Biochemist: The target is the ribosomal silencing factor RsfS from Alphaproteobacteria.

Target sequence: MSYEIPNQHKDPAVQAIVNSLEDNKAENVTVIPLKGKAEFAEFMVVASGRSNKHVDSVSEKVYRDLKSQKHFVHKPEGKPLCDWTVIDAGHVLVHIFRNEVREVYDLEKLWSEDFTNINTAS

Starting minibinder: PSEKDEKALKKTHEAMREAGLIQFRLLKKAEENPSLKEEPLEEAQKALKKHKEKVKEIKEEAEEEDTKLSVLRYAAVGAAMLEKAIEVLKQ

Computed backbone of the complex, before any changes:
Amino acid sequence: MSYEIPNQHKDPAVQAIVNSLEDNKAENVTVIPLKGKAEFAEFMVVASGRSNKHVDSVSEKVYRDLKSQKHFVHKPEGKPLCDWTVIDAGHVLVHIFRNEVREVYDLEKLWSEDFTNINTAS
Amino acid sequence: PSEKDEKALKKTHEAMREAGLIQFRLLKKAEENPSLKEEPLEEAQKALKKHKEKVKEIKEEAEEEDTKLSVLRYAAVGAAMLEKAIEVLKQ
Repeated sequence: MSYEIPNQHKDPAVQAIVNSLEDNKAENVTVIPLKGKAEFAEFMVVASGRSNKHVDSVSEKVYRDLKSQKHFVHKPEGKPLCDWTVIDAGHVLVHIFRNEVREVYDLEKLWSEDFTNINTAS
Repeated sequence: PSEKDEKALKKTHEAMREAGLIQFRLLKKAEENPSLKEEPLEEAQKALKKHKEKVKEIKEEAEEEDTKLSVLRYAAVGAAMLEKAIEVLKQ
């Protein structure tokens, strides 16, 4: 099941990342809040690219968009293979995967609230 | 960033990737054999220990503090994948 994340996130860095990902046609953009669940960041953002080249280009664009908007950001890691790139934006970590690689790591399930067994149509 | 910093970040990404592949393999093995979780659990625990040891070495190789922080953040993702695998395998 894919879910589109609303563009109006309260965190300015998350908003900038989501906007850049969507503008560059990344797929299945998901924001994972980590507050209360992990200490290394406040959010992870996970998205998919259609090919290694798409992952590469989206990664570069997110990096450049964040830098131009004066958000803290480091260069992407995971090149030149680009089956999984990561971008450290400080309190937000961005993960951009090839689709099939995303299924292997399944980061969304690591911090999902499925253990509360809330079965809503949200 | 220095060559050491670039190398540290590359090694950390590789460590995080390896942690995730180990998590995937061990959870899949356990799903296929639900009554035999002891071996995958031991493997996950060993992988976590090795991951943390590798991260210590990588962090010491990095020169800039911003690089060391990125190393720790990426490494925490790897550790979380292995820690979650351990939690699942204990159930």

Every structure and binding outcome here is a computational prediction, not a measurement.

Say we put p.Arg73Tyr into the binder. Is the prediction a gain, a loss or no real change?

Structural biologist: A large loss. Arg73, in the binder's third helix, forms a salt bridge with target Asp88, hydrogen-bonds to the Gly90 backbone and lies against Leu93. Tyrosine has no positive charge to offer, but this candidate cannot be placed reliably on the target, so its contacts are unknown.

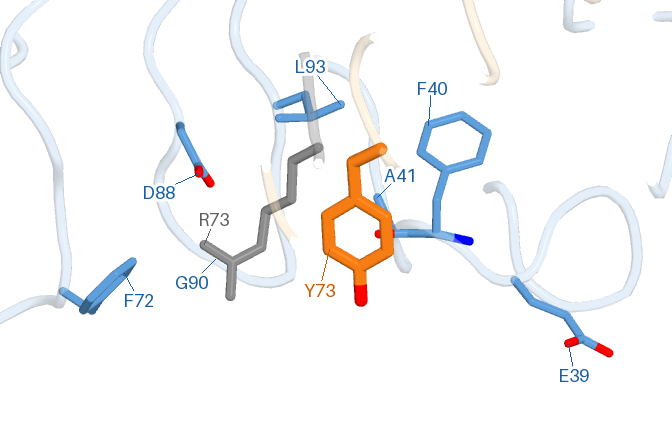
Replacement p.Arg73Tyr near target Asp88, Gly90 and Leu93, with the old side chain gray, the new one orange and target residues blue. Each close-up shows one of several predicted models, with close polar atoms joined by dashes; the discussion ignores those that don't recur across predictions.

Biochemist: How would you label p.Lys84His for predicted binding: gain, loss or neutral?

Structural biologist: Gain. Binder Lys84, further along that helix, rests on target Leu110. Histidine keeps that contact and adds Phe115, though binder Arg17 loses its packing on target Trp84. A mostly uncharged ring may suit these hydrophobic neighbors better than lysine. This candidate becomes the incumbent.

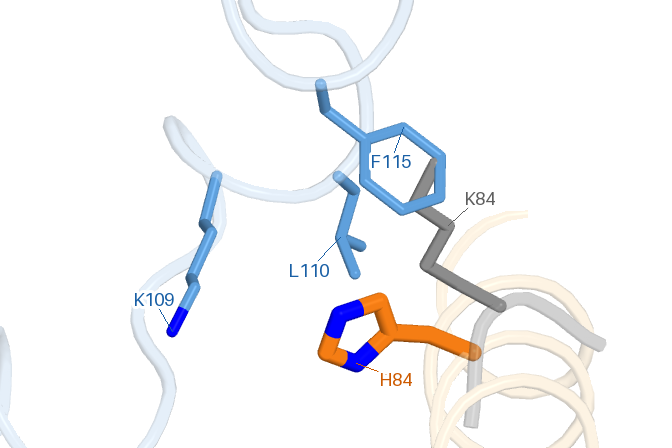
Replacement p.Lys84His beside target Leu110 and Phe115.

Biochemist: Is p.Arg73Leu predicted to bind more strongly than the incumbent?

Structural biologist: No, far more weakly. Of the arginine's target partners, Phe40, Asp88, Gly90 and Leu93, leucine retains only Phe40. Neighboring binder Tyr74 also loses its hydrogen bond to the Asp88 backbone. A purely hydrocarbon side chain seems a poor substitute at this polar site.

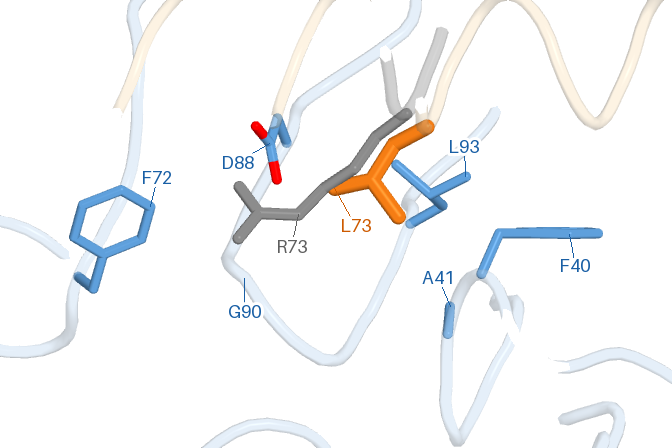
Replacement p.Arg73Leu with target Phe40, Asp88, Gly90 and Leu93.

Biochemist: Would p.Leu9Ile make the binder better?

Structural biologist: Probably not; the prediction is much worse. Both residues, in the binder's first helix, lie against target Glu77. Elsewhere, binder Ser70 and Tyr74 lose packing on target Asp88 and Ile87. Isoleucine branches close to the backbone and may sit less comfortably in the helix, but the contacts do not explain so large a drop.

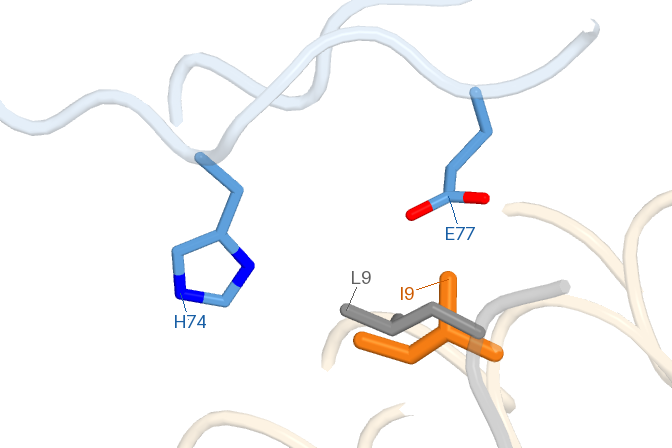
Replacement p.Leu9Ile near target His74 and Glu77.

Biochemist: Is p.Arg73His likely to harm binding?

Structural biologist: Yes, the predicted harm is large. Histidine hydrogen-bonds to target Asp88 and the Phe40 backbone, and touches Phe40 and Leu93. The salt bridge and the bond to Gly90 disappear, however. In this incumbent, the shorter side chain apparently cannot make up for them.

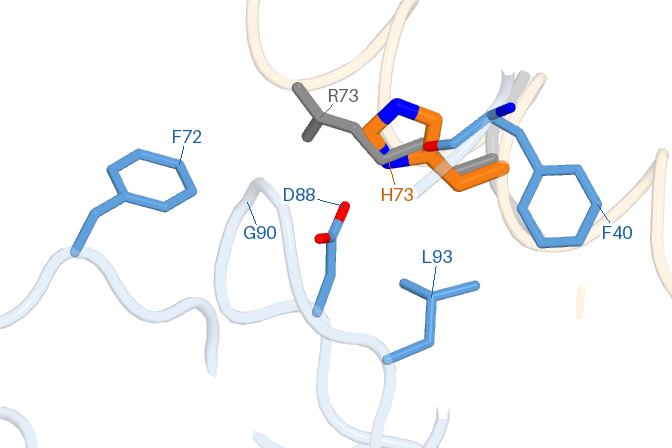
Replacement p.Arg73His among target Phe40, Asp88, Gly90 and Leu93.

Biochemist: Suppose we introduce p.Phe24Tyr. Does predicted binding rise, fall or hold?

Structural biologist: It holds. Either ring, projecting from the binder's first helix, rests on target Val104, and the added hydroxyl finds no target partner. The incumbent keeps Phe24.

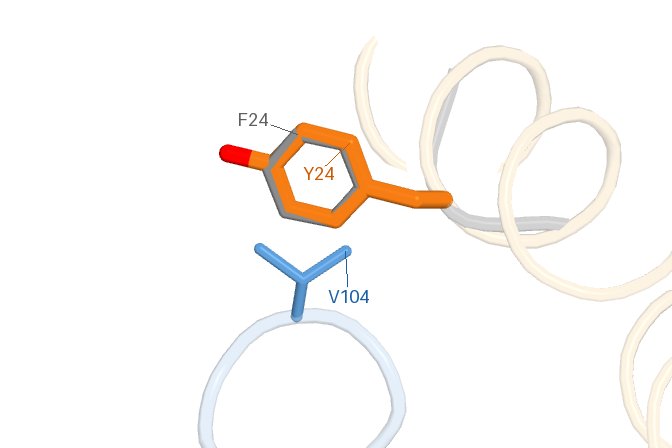
Replacement p.Phe24Tyr beside target Val104.

Biochemist: Gain, loss or neutral for p.Tyr74Phe in the predictions?

Structural biologist: Neutral. Binder Tyr74 covers target Val86, Ile87 and Asp88 and hydrogen-bonds to the Asp88 backbone. Phenylalanine gives up that bond and Ile87 but reaches Glu77, while binder Val77 loses target Leu107. The hydroxyl looks dispensable, though the incumbent retains it.

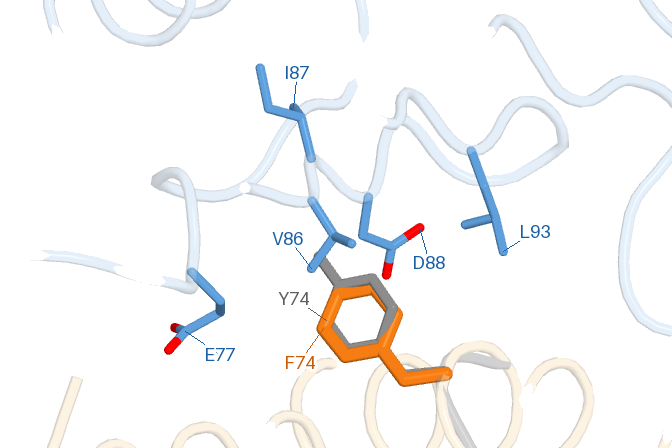
Replacement p.Tyr74Phe with target Glu77, Val86, Ile87 and Asp88.

Biochemist: Is the p.Met81Val candidate expected to be a stronger binder than the incumbent?

Structural biologist: No, a much weaker one. From the third helix, binder Met81 spans target Tyr105, Leu107 and Leu110, whereas valine touches only Leu110. Both are hydrophobic, so this patch probably needs methionine's length and flexibility to fill it.

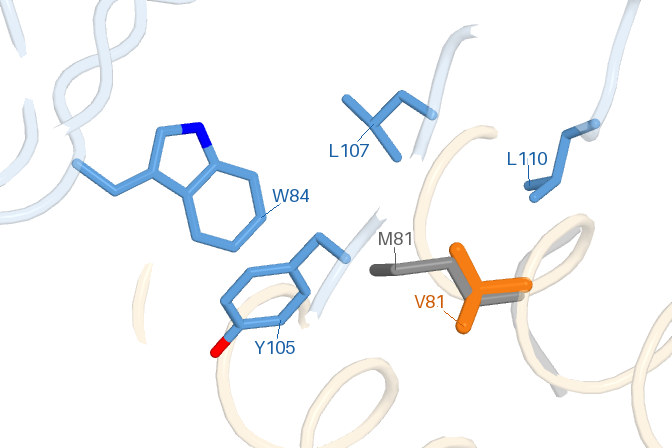
Replacement p.Met81Val facing target Tyr105, Leu107 and Leu110.

Biochemist: Would p.Ala80Leu improve the binder?

Structural biologist: Probably not; predicted binding is worse. Binder Ala80 sits against target Trp111. Leucine keeps that contact and adds Phe40, but binder Val77, one turn away, loses target Leu107. The extra bulk may push a close-fitting helix out of position.

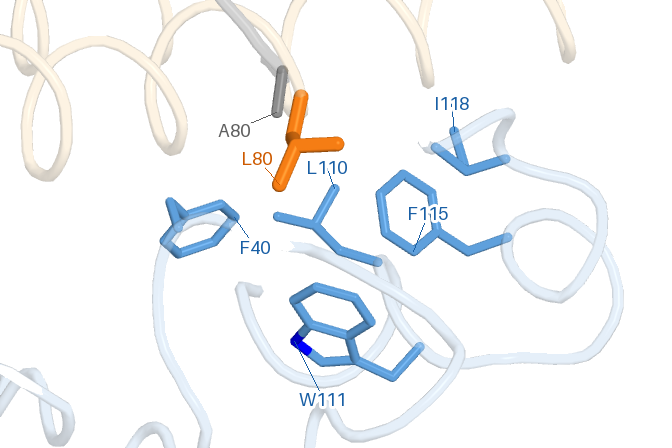
Replacement p.Ala80Leu near target Phe40 and Trp111.

Biochemist: Is p.Gln23Arg likely to be harmful?

Structural biologist: No, it is predicted to help. Binder Gln23, in the first helix, only grazes target Tyr105 and Leu110. Arginine hydrogen-bonds to the backbone of Tyr105 and Asp106, plausibly because its long side chain carries several donors within reach of the carbonyls. That seems to outweigh the packing that binder Met16, Asp66 and Ser70 lose on target Val86, Phe72 and Asp88, respectively. The new incumbent carries both His84 and Arg23.

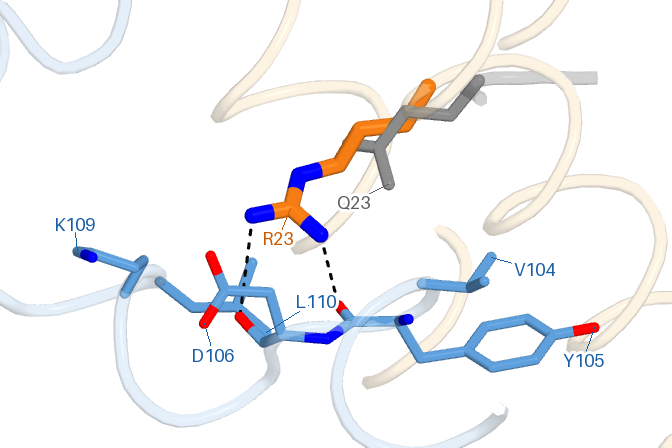
Replacement p.Gln23Arg beside target Tyr105, Asp106 and Leu110.

Biochemist: Say we build in p.His13Tyr. Is a gain, a loss or no real change expected?

Structural biologist: No real change. Binder His13 nestles against target Glu77, Gly78, Trp84 and Val86 and hydrogen-bonds to the Trp84 backbone. Tyrosine reproduces all of that, suggesting that either polar ring serves. Some packing is gained elsewhere and a little lost, and His13 stays.

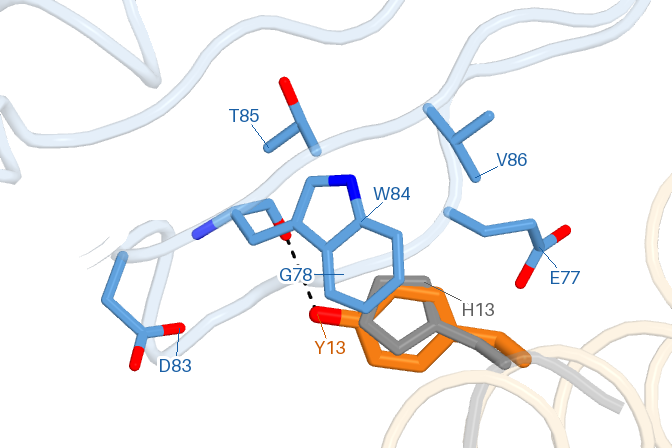
Replacement p.His13Tyr among target Glu77, Gly78, Trp84 and Val86.

Biochemist: What label does p.Glu31Leu get for predicted binding?

Structural biologist: Neutral. Neither residue at this position in the binder's first helix makes a lasting contact with the target, so the added hydrophobic surface presumably has nothing to bury against. The incumbent is unchanged.

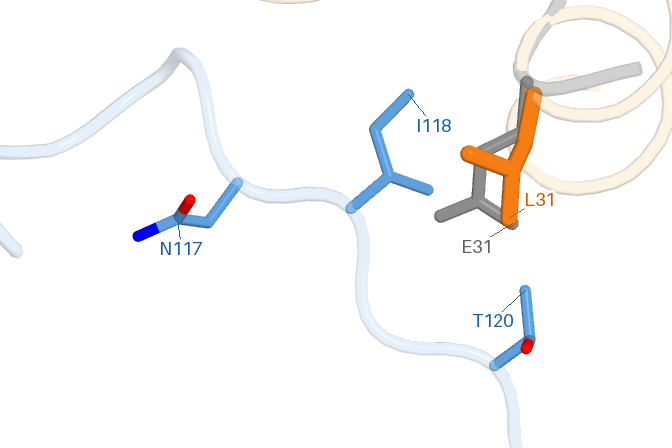
Replacement p.Glu31Leu with target Asn117, Ile118 and Thr120.

Biochemist: Does p.Arg17Ile give a stronger predicted binder than the incumbent?

Structural biologist: No, an equivalent one. Binder Arg17 forms a salt bridge with target Asp83. Isoleucine instead leans on target Trp84, which binder Met81 now touches too, and binder Asp66 regains target Phe72. The added packing may offset the lost charge pair. Arg17 remains.

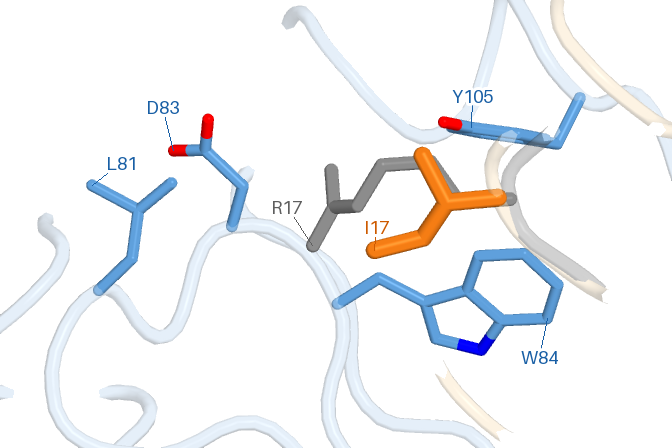
Replacement p.Arg17Ile near target Asp83 and Trp84.

Biochemist: Would the binder be better with p.Tyr74Asn?

Structural biologist: Probably not; the prediction looks unchanged. Asparagine hydrogen-bonds to target Asp88 but abandons tyrosine's packing along Glu77, Val86, Ile87 and Asp88. Other contacts shift both ways: binder His84 picks up target Phe115, which it had lost in the incumbent, while binder Val77 and Ala80 lose target His95 and Trp111. Taken with the phenylalanine candidate, this suggests that neither ring nor hydrogen bond is individually essential. Tyr74 stays.

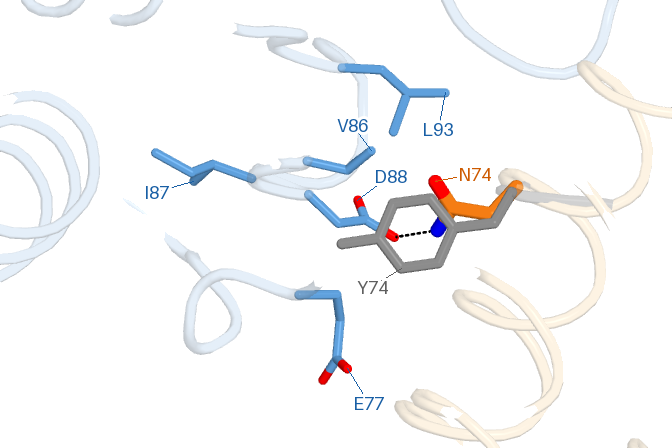
Replacement p.Tyr74Asn with target Glu77, Val86, Ile87 and Asp88.

Biochemist: Should we expect p.Ser70Lys to hurt binding?

Structural biologist: Yes, it is predicted to. Binder Ser70 hydrogen-bonds to target Asp88. Lysine bonds to target His74 instead and merely lies against Asp88, without a salt bridge. One turn along, binder Arg73 gains target Phe40 but loses packing on Gly90 and Leu93, and binder Tyr74 loses Ile87. The long side chain may be crowding its neighbors.

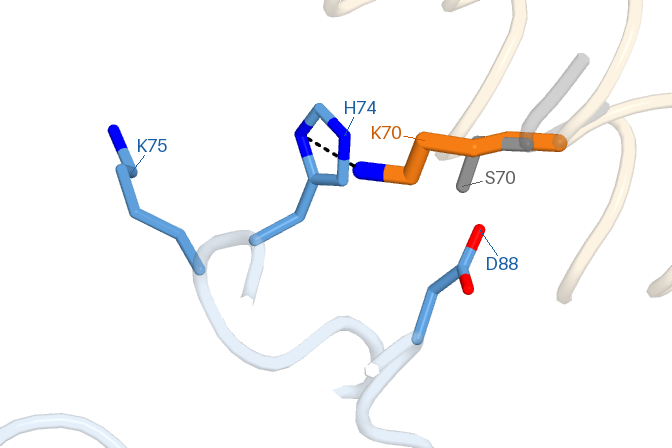
Replacement p.Ser70Lys beside target His74 and Asp88.

Biochemist: Say we put p.Arg73His into the present incumbent. Predicted gain, loss or no real change?

Structural biologist: No real change, despite the large loss earlier. Histidine again trades the salt bridge for a hydrogen bond to target Asp88, keeps Leu93 and loses Gly90. Binder Met16 regains target Val86, while binder Tyr74 loses Glu77. The two backgrounds differ only at binder position 23, so Arg23 may make the interface less dependent on Arg73, though the local contacts do not settle this. The incumbent stands.

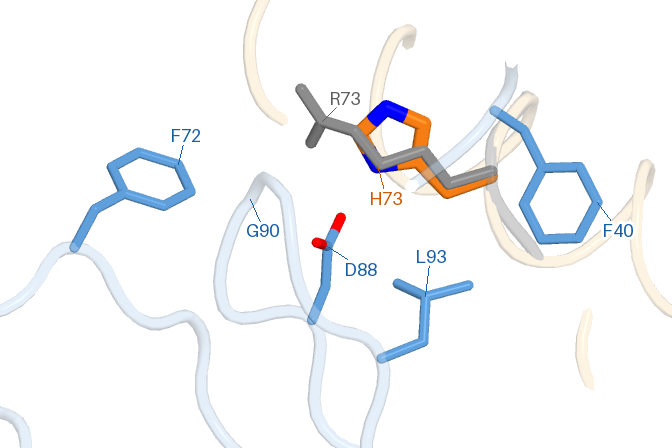
Replacement p.Arg73His in the Arg23 background, with target Asp88, Gly90 and Leu93.

Biochemist: Which design comes out best overall?

Structural biologist: The one carrying p.Gln23Arg + p.Lys84His. It is predicted to bind far better than the starting design, with a confidently modelled interface.

Its sequence: PSEKDEKALKKTHEAMREAGLIRFRLLKKAEENPSLKEEPLEEAQKALKKHKEKVKEIKEEAEEEDTKLSVLRYAAVGAAMLEHAIEVLKQ

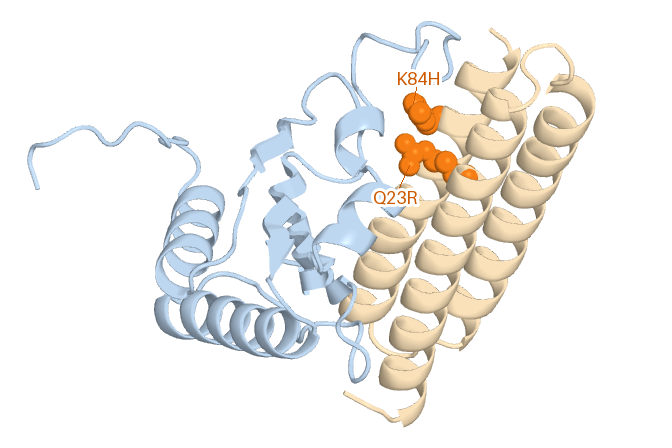
The final complex, with the target pale blue, the binder pale orange and the changed side chains, Arg23 and His84, as orange spheres.

Biochemist: What does this target want from a binder?

Structural biologist: The predictions favor an interface built from two helices. On the binder's third helix, they favor a small polar Ser70 and a charged Arg73 at target Asp88. Hydrophobic packing follows: Ala76 and Val77 on target Phe40, a small Ala80 against Trp111, and a long Met81 across Leu107 and Leu110. Histidine beats lysine at binder position 84, beside Leu110.

On the first helix, they favor Leu9 against target Glu77, a polar ring at 13 bonding to the Trp84 backbone, and Arg23 reaching the backbone of Tyr105 and Asp106. Binder Met16, Leu21 and Phe24 add packing on target Trp84, Tyr105 and Val104. Binder positions 17, 24, 31 and 74 tolerate the alternatives tried.

The predictions argue against isoleucine at 9, extra bulk at 70 or 80, and a shorter side chain at 81. Tyrosine and leucine fare badly at 73, and histidine holds up there only with Arg23 present, so a replacement needs judging in the design that will carry it.